Researcher: The target is ribosome hibernation promoting factor, from bacteria, and the binder is a nanobody. Residues are numbered straight along each chain.
Target sequence: MVQSRVVNLNITFRNTESTEAIKTYAQEKISNCLKKYIHHDVEVYLVLLIEKNRHIADISFHVDGADFTCKEESENLYASIDKLVSALGNQMRKHKEKLTSHHAQR
Starting nanobody: QVQLQESGGGLVQAGGSLRLSCTVSGRTSSYDAIGWFRQAAGKGREFVAAMLWKTGFTYHTDSVKGRFTISKDSAKNTMYLQMNSLKPEDTAVYYCAHENLGNGNFKAESFGNWGQGTQVTVSS

In silico complex, binder last:
């Protein structure tokens, strides 16, 4: 049965172990960010990668005719997800402001 | 260097409740993992629940979800494990543990600092 969902998050782990805790963290943070801007199902792709001390979170998706990508890194994967969500939120807000400004001109 | 002190263990009847406490001292960062493990007689240490110390994120293993709740009192630097609807299979020594810059796997071998443990015994 389909629940009301905005985000179908597909996570790829590279050079690090997949865990339910980090999947849960990513799902909560990304869904909470995107549900403010997207009101229908969307396929979202997240890559979590560790290279030496670089902990990288890299997200991409296509929605409403636009491509969104964002990549952040930090000292651990949880921190990188937080940085990613902050940067993504800024992109989504700016996109929404453009649409709202265009609407107001009508 | 982080130091951990557990308390609150004891004997309780099945269906009862206990609250464990873990006082955390020393320097911590926001993404350090602090959590609860348990070890039944003759078995390895099993993950129960953890938090990323200053972020508010908590995670519970499936077998205790809905019955146990991890929480924190930041003013007292104390983590709690509220254990409700206790079952005999919850009988174990419960340990508080800390991992610097938690990597999110919540495996016992990743935690470098451990308390001395507190015994919880659930009688049928």
């Amino acid at each position: 049965m389909v629940q009301s969902r905005v985000v179908n998050l597909n996570i790829t782990f590279r050079n690090t172990e997949s865990t339910e805790a980090i999947k849960t963290y990513a799902q909560e943070k990304i869904s909470n960010c995107l549900k403010k801007y997207i009101h229908h199902d969307v396929e979202v792709y997240l890559v979590l990668l560790i290279e030496k001390n670089r902990h990288i979170a890299d997200i991409s998706f296509h929605v409403d005719g636009a491509d969104f990508t964002c990549k952040e890194e930090s000292e651990n994967l949880y921190a990188s997800i937080d940085k990613l969500v902050s940067a993504l939120g800024n992109q989504m807000r700016k996109h929404k402001e453009k649409l709202t400004s265009h609407h107001a001109q009508r | 260097q982080v130091q951990l002190q557990e308390s609150g263990g004891g004997l309780v009847q099945a269906g009862g409740s206990l609250r464990l406490s873990c006082t955390v001292s020393g320097r911590t960062s926001s993404y350090d993992a602090i959590g609860w493990f348990r070890q039944a007689a003759g078995k390895g240490r099993e993950f129960v629940a953890a938090m990323l110390w200053k972020t508010g994120f908590t995670y519970h293993t499936d077998s205790v979800k809905g019955r146990f709740t991890i929480s924190k009192d930041s003013a007292k630097n104390t983590m709690y494990l509220q254990m409700n609807s206790l079952k005999p299979e919850d009988t174990a020594v419960y340990y508080c543990a800390h991992e610097n810059l938690g990597n999110g796997n919540f495996k016992a071998e990743s935690f470098g600092n451990w308390g001395q443990g507190t015994q919880v015994t659930v009688s049928s």

Modeller: Structures and outcomes alike are computed, not measured: every effect reported here rests on how a structure prediction model rates the interface.

Researcher: Trial 1 makes three changes to the starting design, Y31L/L52Y/L101T. Is complex formation predicted to be favoured or disfavoured?

Modeller: In the binder, Tyr31 sits in CDR1 against target residues Asn76, Tyr78, Ala79 and Asp82, with a hydrogen bond to Asp82. Leu52, in CDR2, rests on Tyr25 and Tyr78, and Leu101, in CDR3, only grazes Glu75 and Asn76. Complex formation is predicted to be strongly disfavoured, so the starting design stays the best. The model finds no placement it trusts, so there are no new contacts to read. Leucine at 31 can't hydrogen bond to Asp82, which may contribute, but the three changes can't be separated.

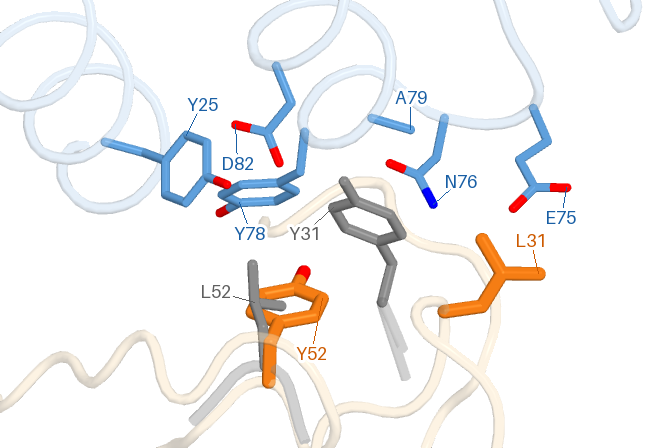
Y31L and L52Y laid onto the earlier design's pose, with the old side chains gray, the new ones orange and target residues including Tyr25, Tyr78 and Asp82 blue. These views use one predicted model apiece and draw its polar contacts as dashes; the description keeps to bonds found in a majority of the models.

Researcher: Trial 2 goes back to the starting design and makes F57Y/Y59R, both in CDR2. Does that leave binding unchanged?

Modeller: Phe57 lies against the target's Thr24 and Tyr25, and Tyr59 against Glu20, Ala21 and Thr24. No, predicted binding goes down, and by a wide margin; the starting design is kept. Again the model can't settle the complex. An arginine might be expected to like Glu20, but it gives up the aromatic ring of Tyr59, and that may cost more than the charge returns. F57Y could share the blame.

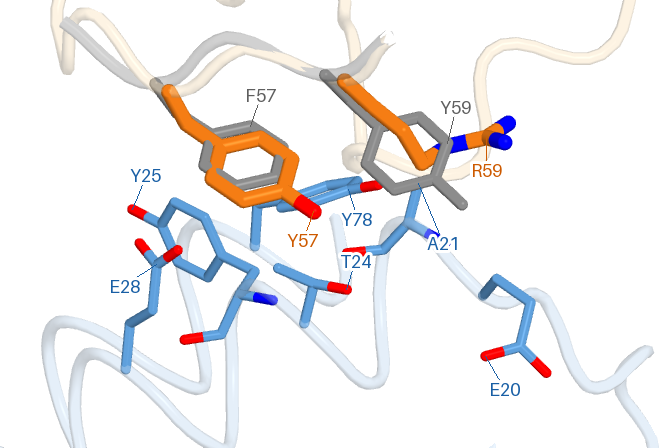
F57Y and Y59R laid onto the earlier design's pose, near target residues Glu20, Ala21, Thr24 and Tyr25.

Researcher: Trial 3 makes G102A/N105H in CDR3, still on the starting design. Is the interaction with the target likely to be reinforced?

Modeller: Before the change, Gly102 lightly brushes Asn76 and Tyr78, and Asn105 does the same to Thr19. Yes, the interaction is predicted to be reinforced, a plain gain, and both changes are carried forward. The backbone of Ala102 now hydrogen bonds to Asn76, while His105 sits firmly against Glu17 and Thr19. Histidine's larger ring probably gives that edge of the target more to rest on, though the two changes arrived together.

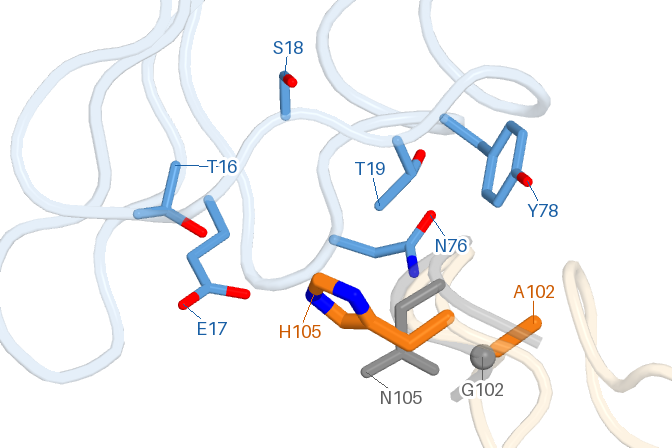
G102A and N105H, near target residues Glu17, Thr19, Asn76 and Tyr78.

Researcher: Trial 4 puts Y31I/Y59L/A102L into the best design so far. Does it raise binding?

Modeller: Tyr31 holds the same four residues as before, including the hydrogen bond to Asp82. Tyr59 now covers Glu20 and Ala21, and Ala102 contributes its backbone hydrogen bond to Asn76. It doesn't; it is predicted to lower binding, heavily, so the changes are dropped. No reliable complex emerges. Two tyrosines give way to aliphatic side chains with neither ring nor hydroxyl, a likely loss, but the bulkier residue at 102 may matter too.

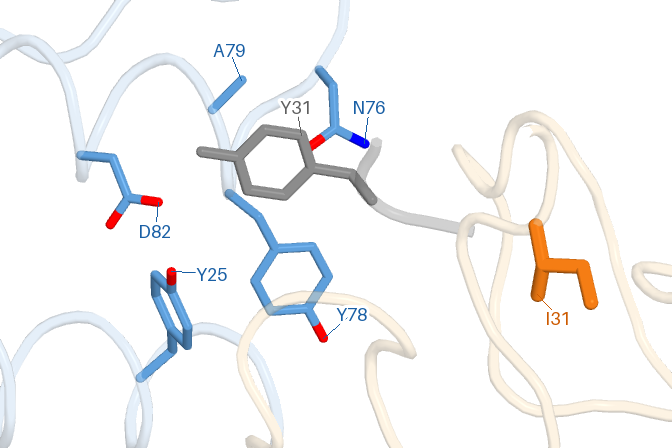
Y31I laid onto the earlier design's pose, near target residues Asn76, Tyr78, Ala79 and Asp82.

Researcher: Trial 5 is Y31I/Y59S/L101I, on the same best design so far. Which way does binding move?

Modeller: Tyr31 and Tyr59 make the contacts just described, and Leu101 skims Glu75 and Asn76. Downward: binding is predicted to deteriorate greatly, and the best design so far stands. The model offers no dependable pose. Serine at 59 keeps a hydroxyl but is far smaller than tyrosine, so it probably leaves Glu20 and Ala21 poorly covered. Isoleucine at 31 is a second plausible weakness.

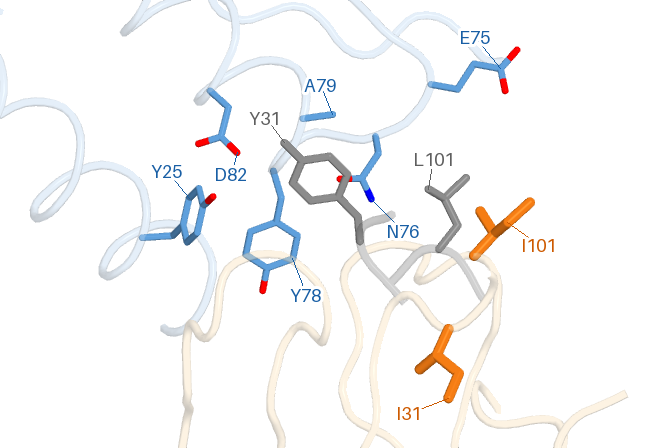
Y31I and L101I laid onto the earlier design's pose, near target residues Glu75, Asn76, Tyr78 and Asp82.

Researcher: Trial 6 is L52W/A102W/G104S. How does it alter the interaction between binder and target?

Modeller: Leu52 lies on Tyr25 and Tyr78. Ala102 hydrogen bonds to Asn76 through its backbone, and Gly104 passes lightly by Thr19, Ala21, Ile22 and Tyr78. The interaction is predicted to be greatly diminished, and nothing is carried forward. The complex can't be placed with confidence. Two tryptophans replace much smaller residues, so crowding is a reasonable guess, without showing which one does the harm.

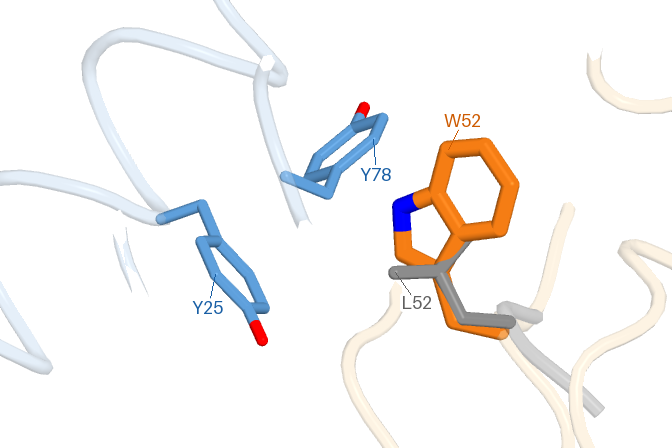
L52W laid onto the earlier design's pose, near target residues Tyr25 and Tyr78.

Researcher: Trial 7 tries L52M/N103W. Is complex formation predicted to be favoured or disfavoured?

Modeller: Leu52 is in its usual place on Tyr25 and Tyr78; Asn103, in CDR3, has only slight contact with Ile22 and Tyr78. Complex formation is predicted to be strongly disfavoured, and the best design so far is unchanged. The model has no firm view of the new contacts. Methionine is close to leucine in character, so the much larger tryptophan at 103 is the more obvious suspect, though that isn't isolated.

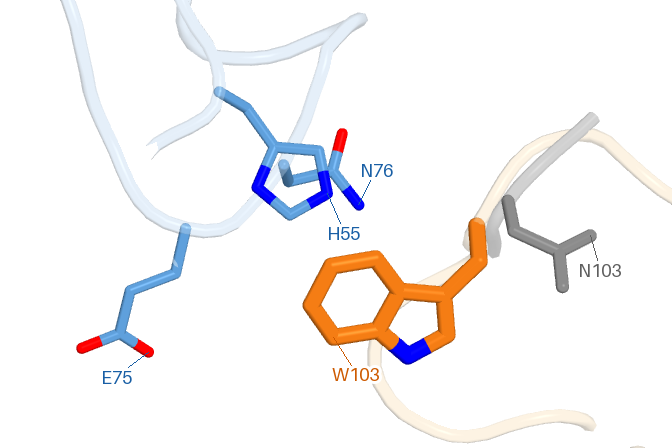
N103W, near target residues His55, Glu75 and Asn76.

Researcher: Trial 8 makes T55R/K107R. Does that leave binding unchanged?

Modeller: Thr55, in CDR2, just reaches Tyr25. Lys107, in CDR3, has no lasting contact in the best design so far, although it formed a salt bridge with Glu17 in the starting one. No, predicted binding goes up, a plain improvement, and both arginines are kept. Arg107 now forms a salt bridge with Glu17, and Arg55 lightly meets Asp82. Positive side chains near acidic residues are a sensible explanation, most clearly at 107.

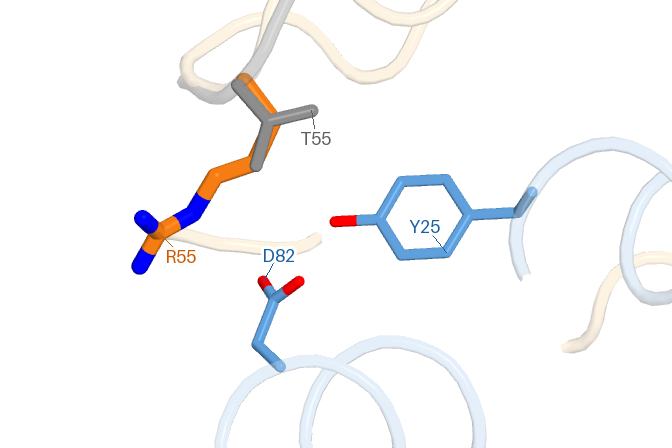
T55R, near target residues Tyr25 and Asp82.

Researcher: Trial 9 changes CDR2 three times, R55K/F57G/Y59L. Is the interaction likely to be reinforced?

Modeller: Arg55 has its light contact with Asp82. Phe57 now spans Ala21, Thr24, Tyr25 and Tyr78, and Tyr59 covers Glu20 and Ala21. No, the interaction is predicted to be badly undermined, and the changes are discarded. No trustworthy pose results. Glycine has no side chain to replace the broad phenylalanine contact, which is probably a large part of the loss; R55K at least preserves the charge.

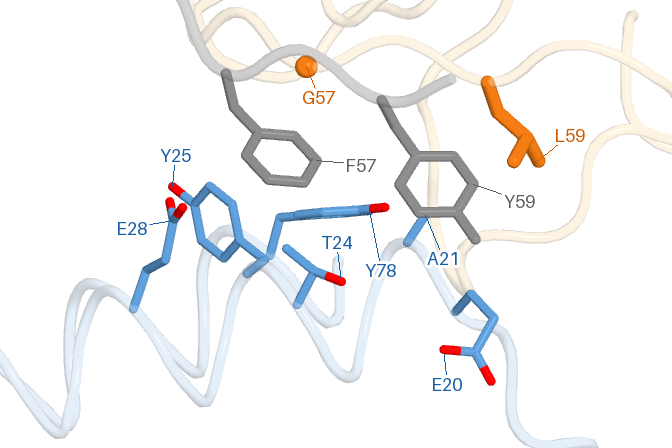
F57G and Y59L, near target residues Glu20, Ala21, Thr24, Tyr25 and Tyr78.

Researcher: Trial 10 is F57W/L101S/F106I. Does it raise binding?

Modeller: Phe57 has the four contacts just listed. Leu101 now sits properly against Glu75 and Asn76, and Phe106, in CDR3, against Ala21. It doesn't; it is predicted to lower binding by a large amount, so the best design so far remains. Trp57 keeps Ala21, Thr24 and Tyr25 and adds a hydrogen bond to Glu28, but loses Tyr78. Ser101 and Ile106 are left with faint contacts to Asn76 and Ala21. The whole pose shifts, and Ala102's hydrogen bond to Asn76 goes. One new bond apparently doesn't repay the wider losses.

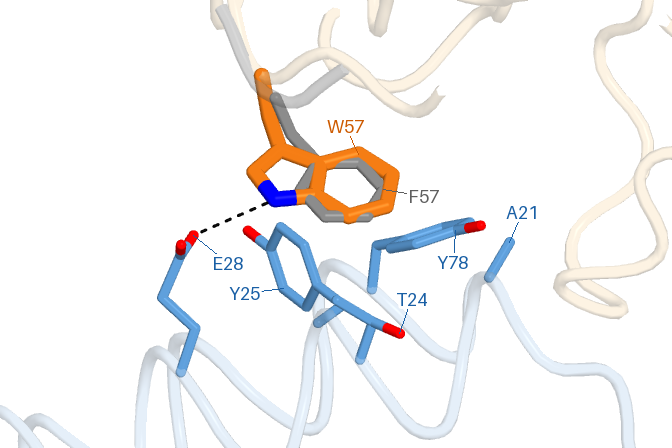
F57W, near target residues Ala21, Thr24, Tyr25, Glu28 and Tyr78.

Researcher: Trial 11 is Y31F/H105K. Which way does binding move?

Modeller: Tyr31 touches Asn76, Tyr78, Ala79 and Asp82, with its hydrogen bond to Asp82; His105 rests on Glu17 and Thr19. Downward: binding is predicted to deteriorate greatly, and neither change is kept. Phe31 still lies on Tyr78, Ala79 and Asp82 but loses Asn76 and the hydrogen bond, as expected without a hydroxyl. Lys105 keeps Thr19 but not Glu17. The ring alone may not be enough at 31, though Lys105 could also contribute.

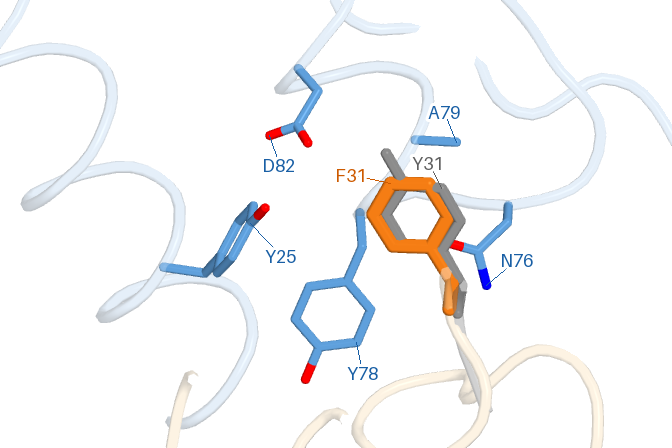
Y31F, near target residues Asn76, Tyr78, Ala79 and Asp82.

Researcher: Trial 12 is Y31G/F57Y. How does it alter the interaction?

Modeller: Tyr31 has the contacts just given, and Phe57 reaches Ala21, Thr24, Tyr25 and Tyr78. The interaction is predicted to be greatly diminished, so the best design so far holds. The complex isn't resolved reliably. Glycine removes the whole Tyr31 side chain, the likeliest cause. F57Y is a smaller change, adding a polar hydroxyl to the ring, and its own effect stays unknown.

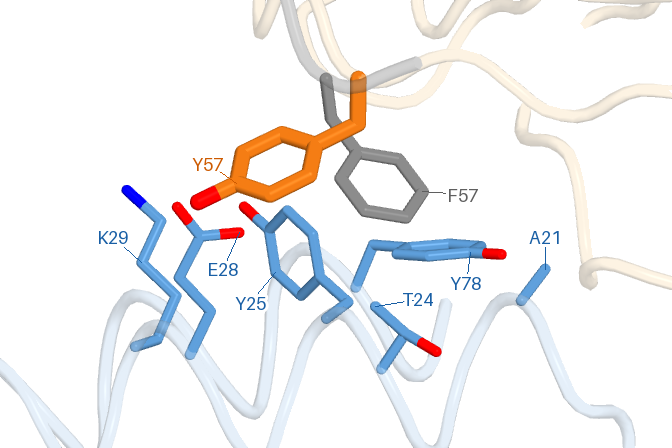
F57Y, near target residues Ala21, Thr24, Tyr25, Glu28 and Tyr78.

Researcher: Trial 13 is Y59L/L101I. Is complex formation predicted to be favoured or disfavoured?

Modeller: Tyr59 covers Glu20 and Ala21, and Leu101 sits against Glu75 and Asn76. Complex formation is predicted to be strongly disfavoured; both changes are dropped. Leu59 still meets Glu20 and Ala21, but Ile101 leaves its old partners for a faint contact with Tyr78. Elsewhere, Phe57 and Ala102 come off Tyr78, and Ala102's backbone bonds to the backbone of Leu77 instead of to Asn76. The damage seems to spread beyond the changed residues, and the contacts don't say which change starts it.

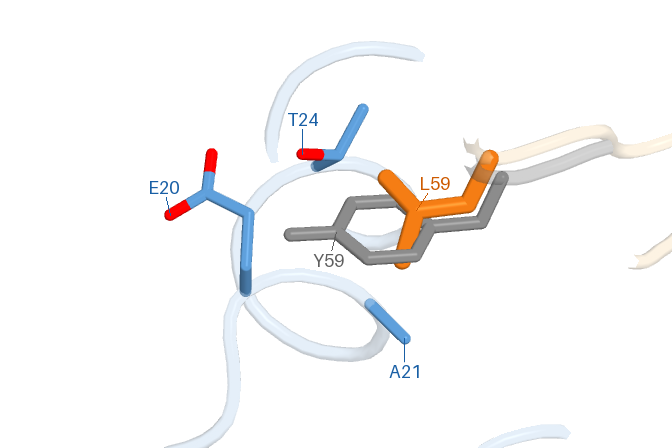
Y59L, near target residues Glu20, Ala21 and Thr24.

Researcher: Trial 14 is S30D/L101S/S110Y. Does that leave binding unchanged?

Modeller: Only Leu101 has steady contacts beforehand, with Glu75 and Asn76; Ser30 in CDR1 and Ser110 in CDR3 have none. No, predicted binding goes up, a plain gain, and all three changes are carried forward. Ser101 now hydrogen bonds to Asn76, a natural match between polar residues. Asp30 and Tyr110 still have no steady contact with the target, so nothing visible explains what they add, if anything.

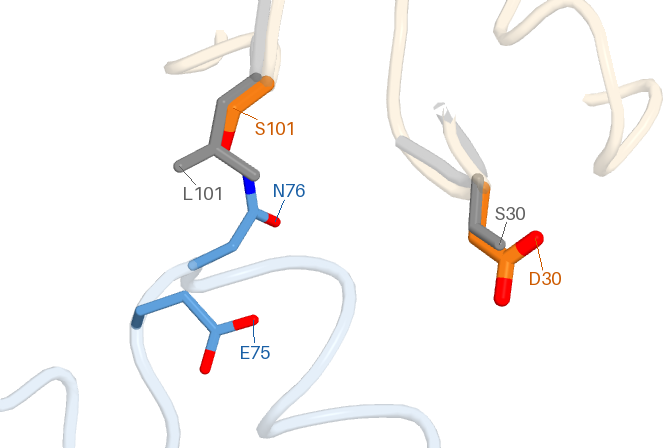
S30D and L101S, near target residues Glu75 and Asn76.

Researcher: Trial 15 is S101G/F106Y. Is the interaction likely to be reinforced?

Modeller: Ser101 has its hydrogen bond to Asn76, and Phe106 lies on Ala21. No, it is predicted to be left about as it is, so the best design so far stays in place. Gly101 only grazes Asn76, while Tyr106 keeps Ala21 and gains a hydrogen bond to Tyr78. One bond lost and one gained may roughly cancel.

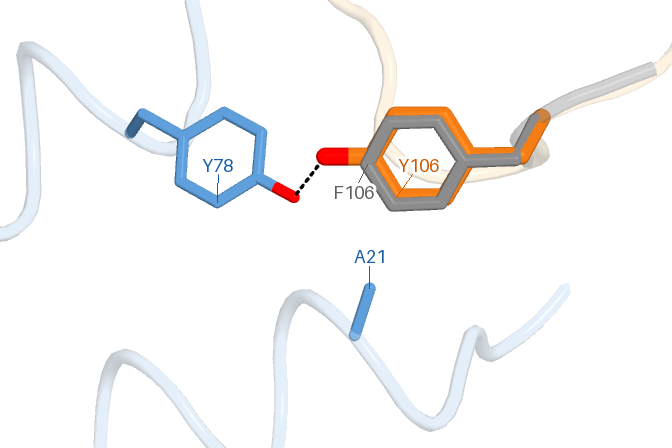
F106Y, near target residues Ala21 and Tyr78.

Researcher: Trial 16 is L52F/Y59V. Does it raise binding?

Modeller: Leu52 rests on Tyr25 and Tyr78, and Tyr59 on Glu20 and Ala21. It doesn't; it is predicted to lower binding by a large amount, and the changes are not kept. Phe52 holds both tyrosines, but Val59 loses Glu20, as its smaller size might suggest. Phe57 and Ala102 also lose Tyr78, while the backbone of Gly104 gains a hydrogen bond to Thr19. That gain doesn't appear to compensate.

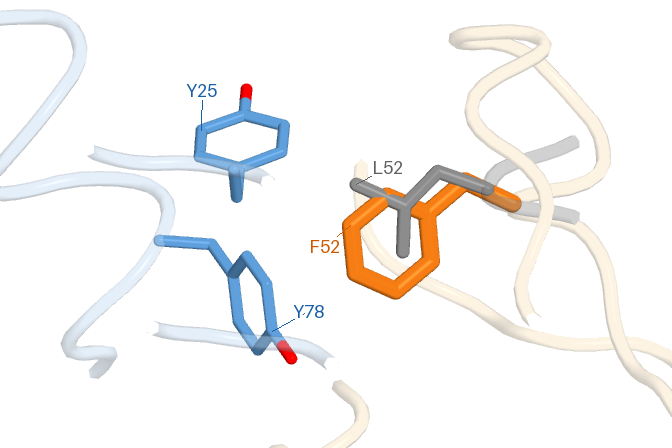
L52F, near target residues Tyr25 and Tyr78.

Researcher: Which design ends up best overall?

Modeller: The one from trial 14, which adds S30D/L101S/S110Y to the earlier G102A/N105H and T55R/K107R. It is predicted to be far better than the starting design.
Final nanobody: QVQLQESGGGLVQAGGSLRLSCTVSGRTSDYDAIGWFRQAAGKGREFVAAMLWKRGFTYHTDSVKGRFTISKDSAKNTMYLQMNSLKPEDTAVYYCAHENSANGHFRAEYFGNWGQGTQVTVSS

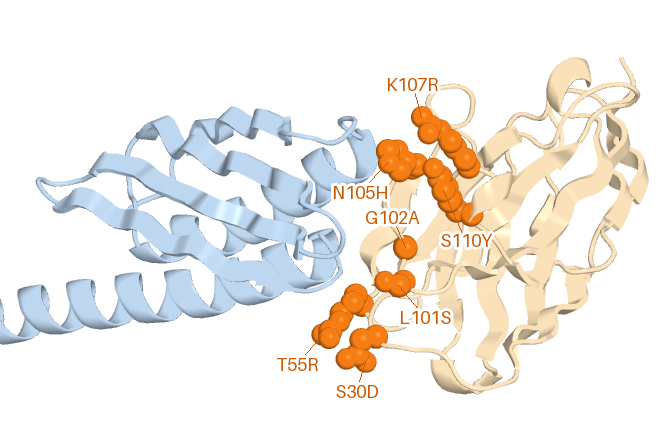
The whole final complex, with the target in pale blue, the nanobody in pale orange and the side chains that differ from the start as orange spheres.

Researcher: What does this target want from a binder?

Modeller: The predictions favor covering a patch around Ala21, Tyr25 and Tyr78 while answering the polar and acidic residues at its edges. Four binder positions look least open to change. Position 31 favors tyrosine, with both ring and hydroxyl: leucine, isoleucine, glycine and phenylalanine all appear in much worse variants. Position 52 favors leucine over tyrosine, tryptophan, methionine or phenylalanine. Position 57 favors phenylalanine over tyrosine, tryptophan or glycine, and 59 favors tyrosine over arginine, leucine, serine or valine. None of these was tested alone, so each is a strong hint, not proof.

Researcher: And CDR3?

Modeller: It favors small or polar residues at several points. Serine at 101 suits Asn76, and glycine there came out level alongside F106Y; threonine and isoleucine appeared only in poor combinations. At 102, alanine fits a gain, while leucine and tryptophan came with large losses. Histidine at 105 suits Glu17 and Thr19, an aromatic residue at 106 suits Ala21, and arginine at 107 suits Glu17. Avoid trading the CDR1 and CDR2 aromatics for aliphatic or tiny side chains, and be wary of tryptophan at 52, 102 or 103.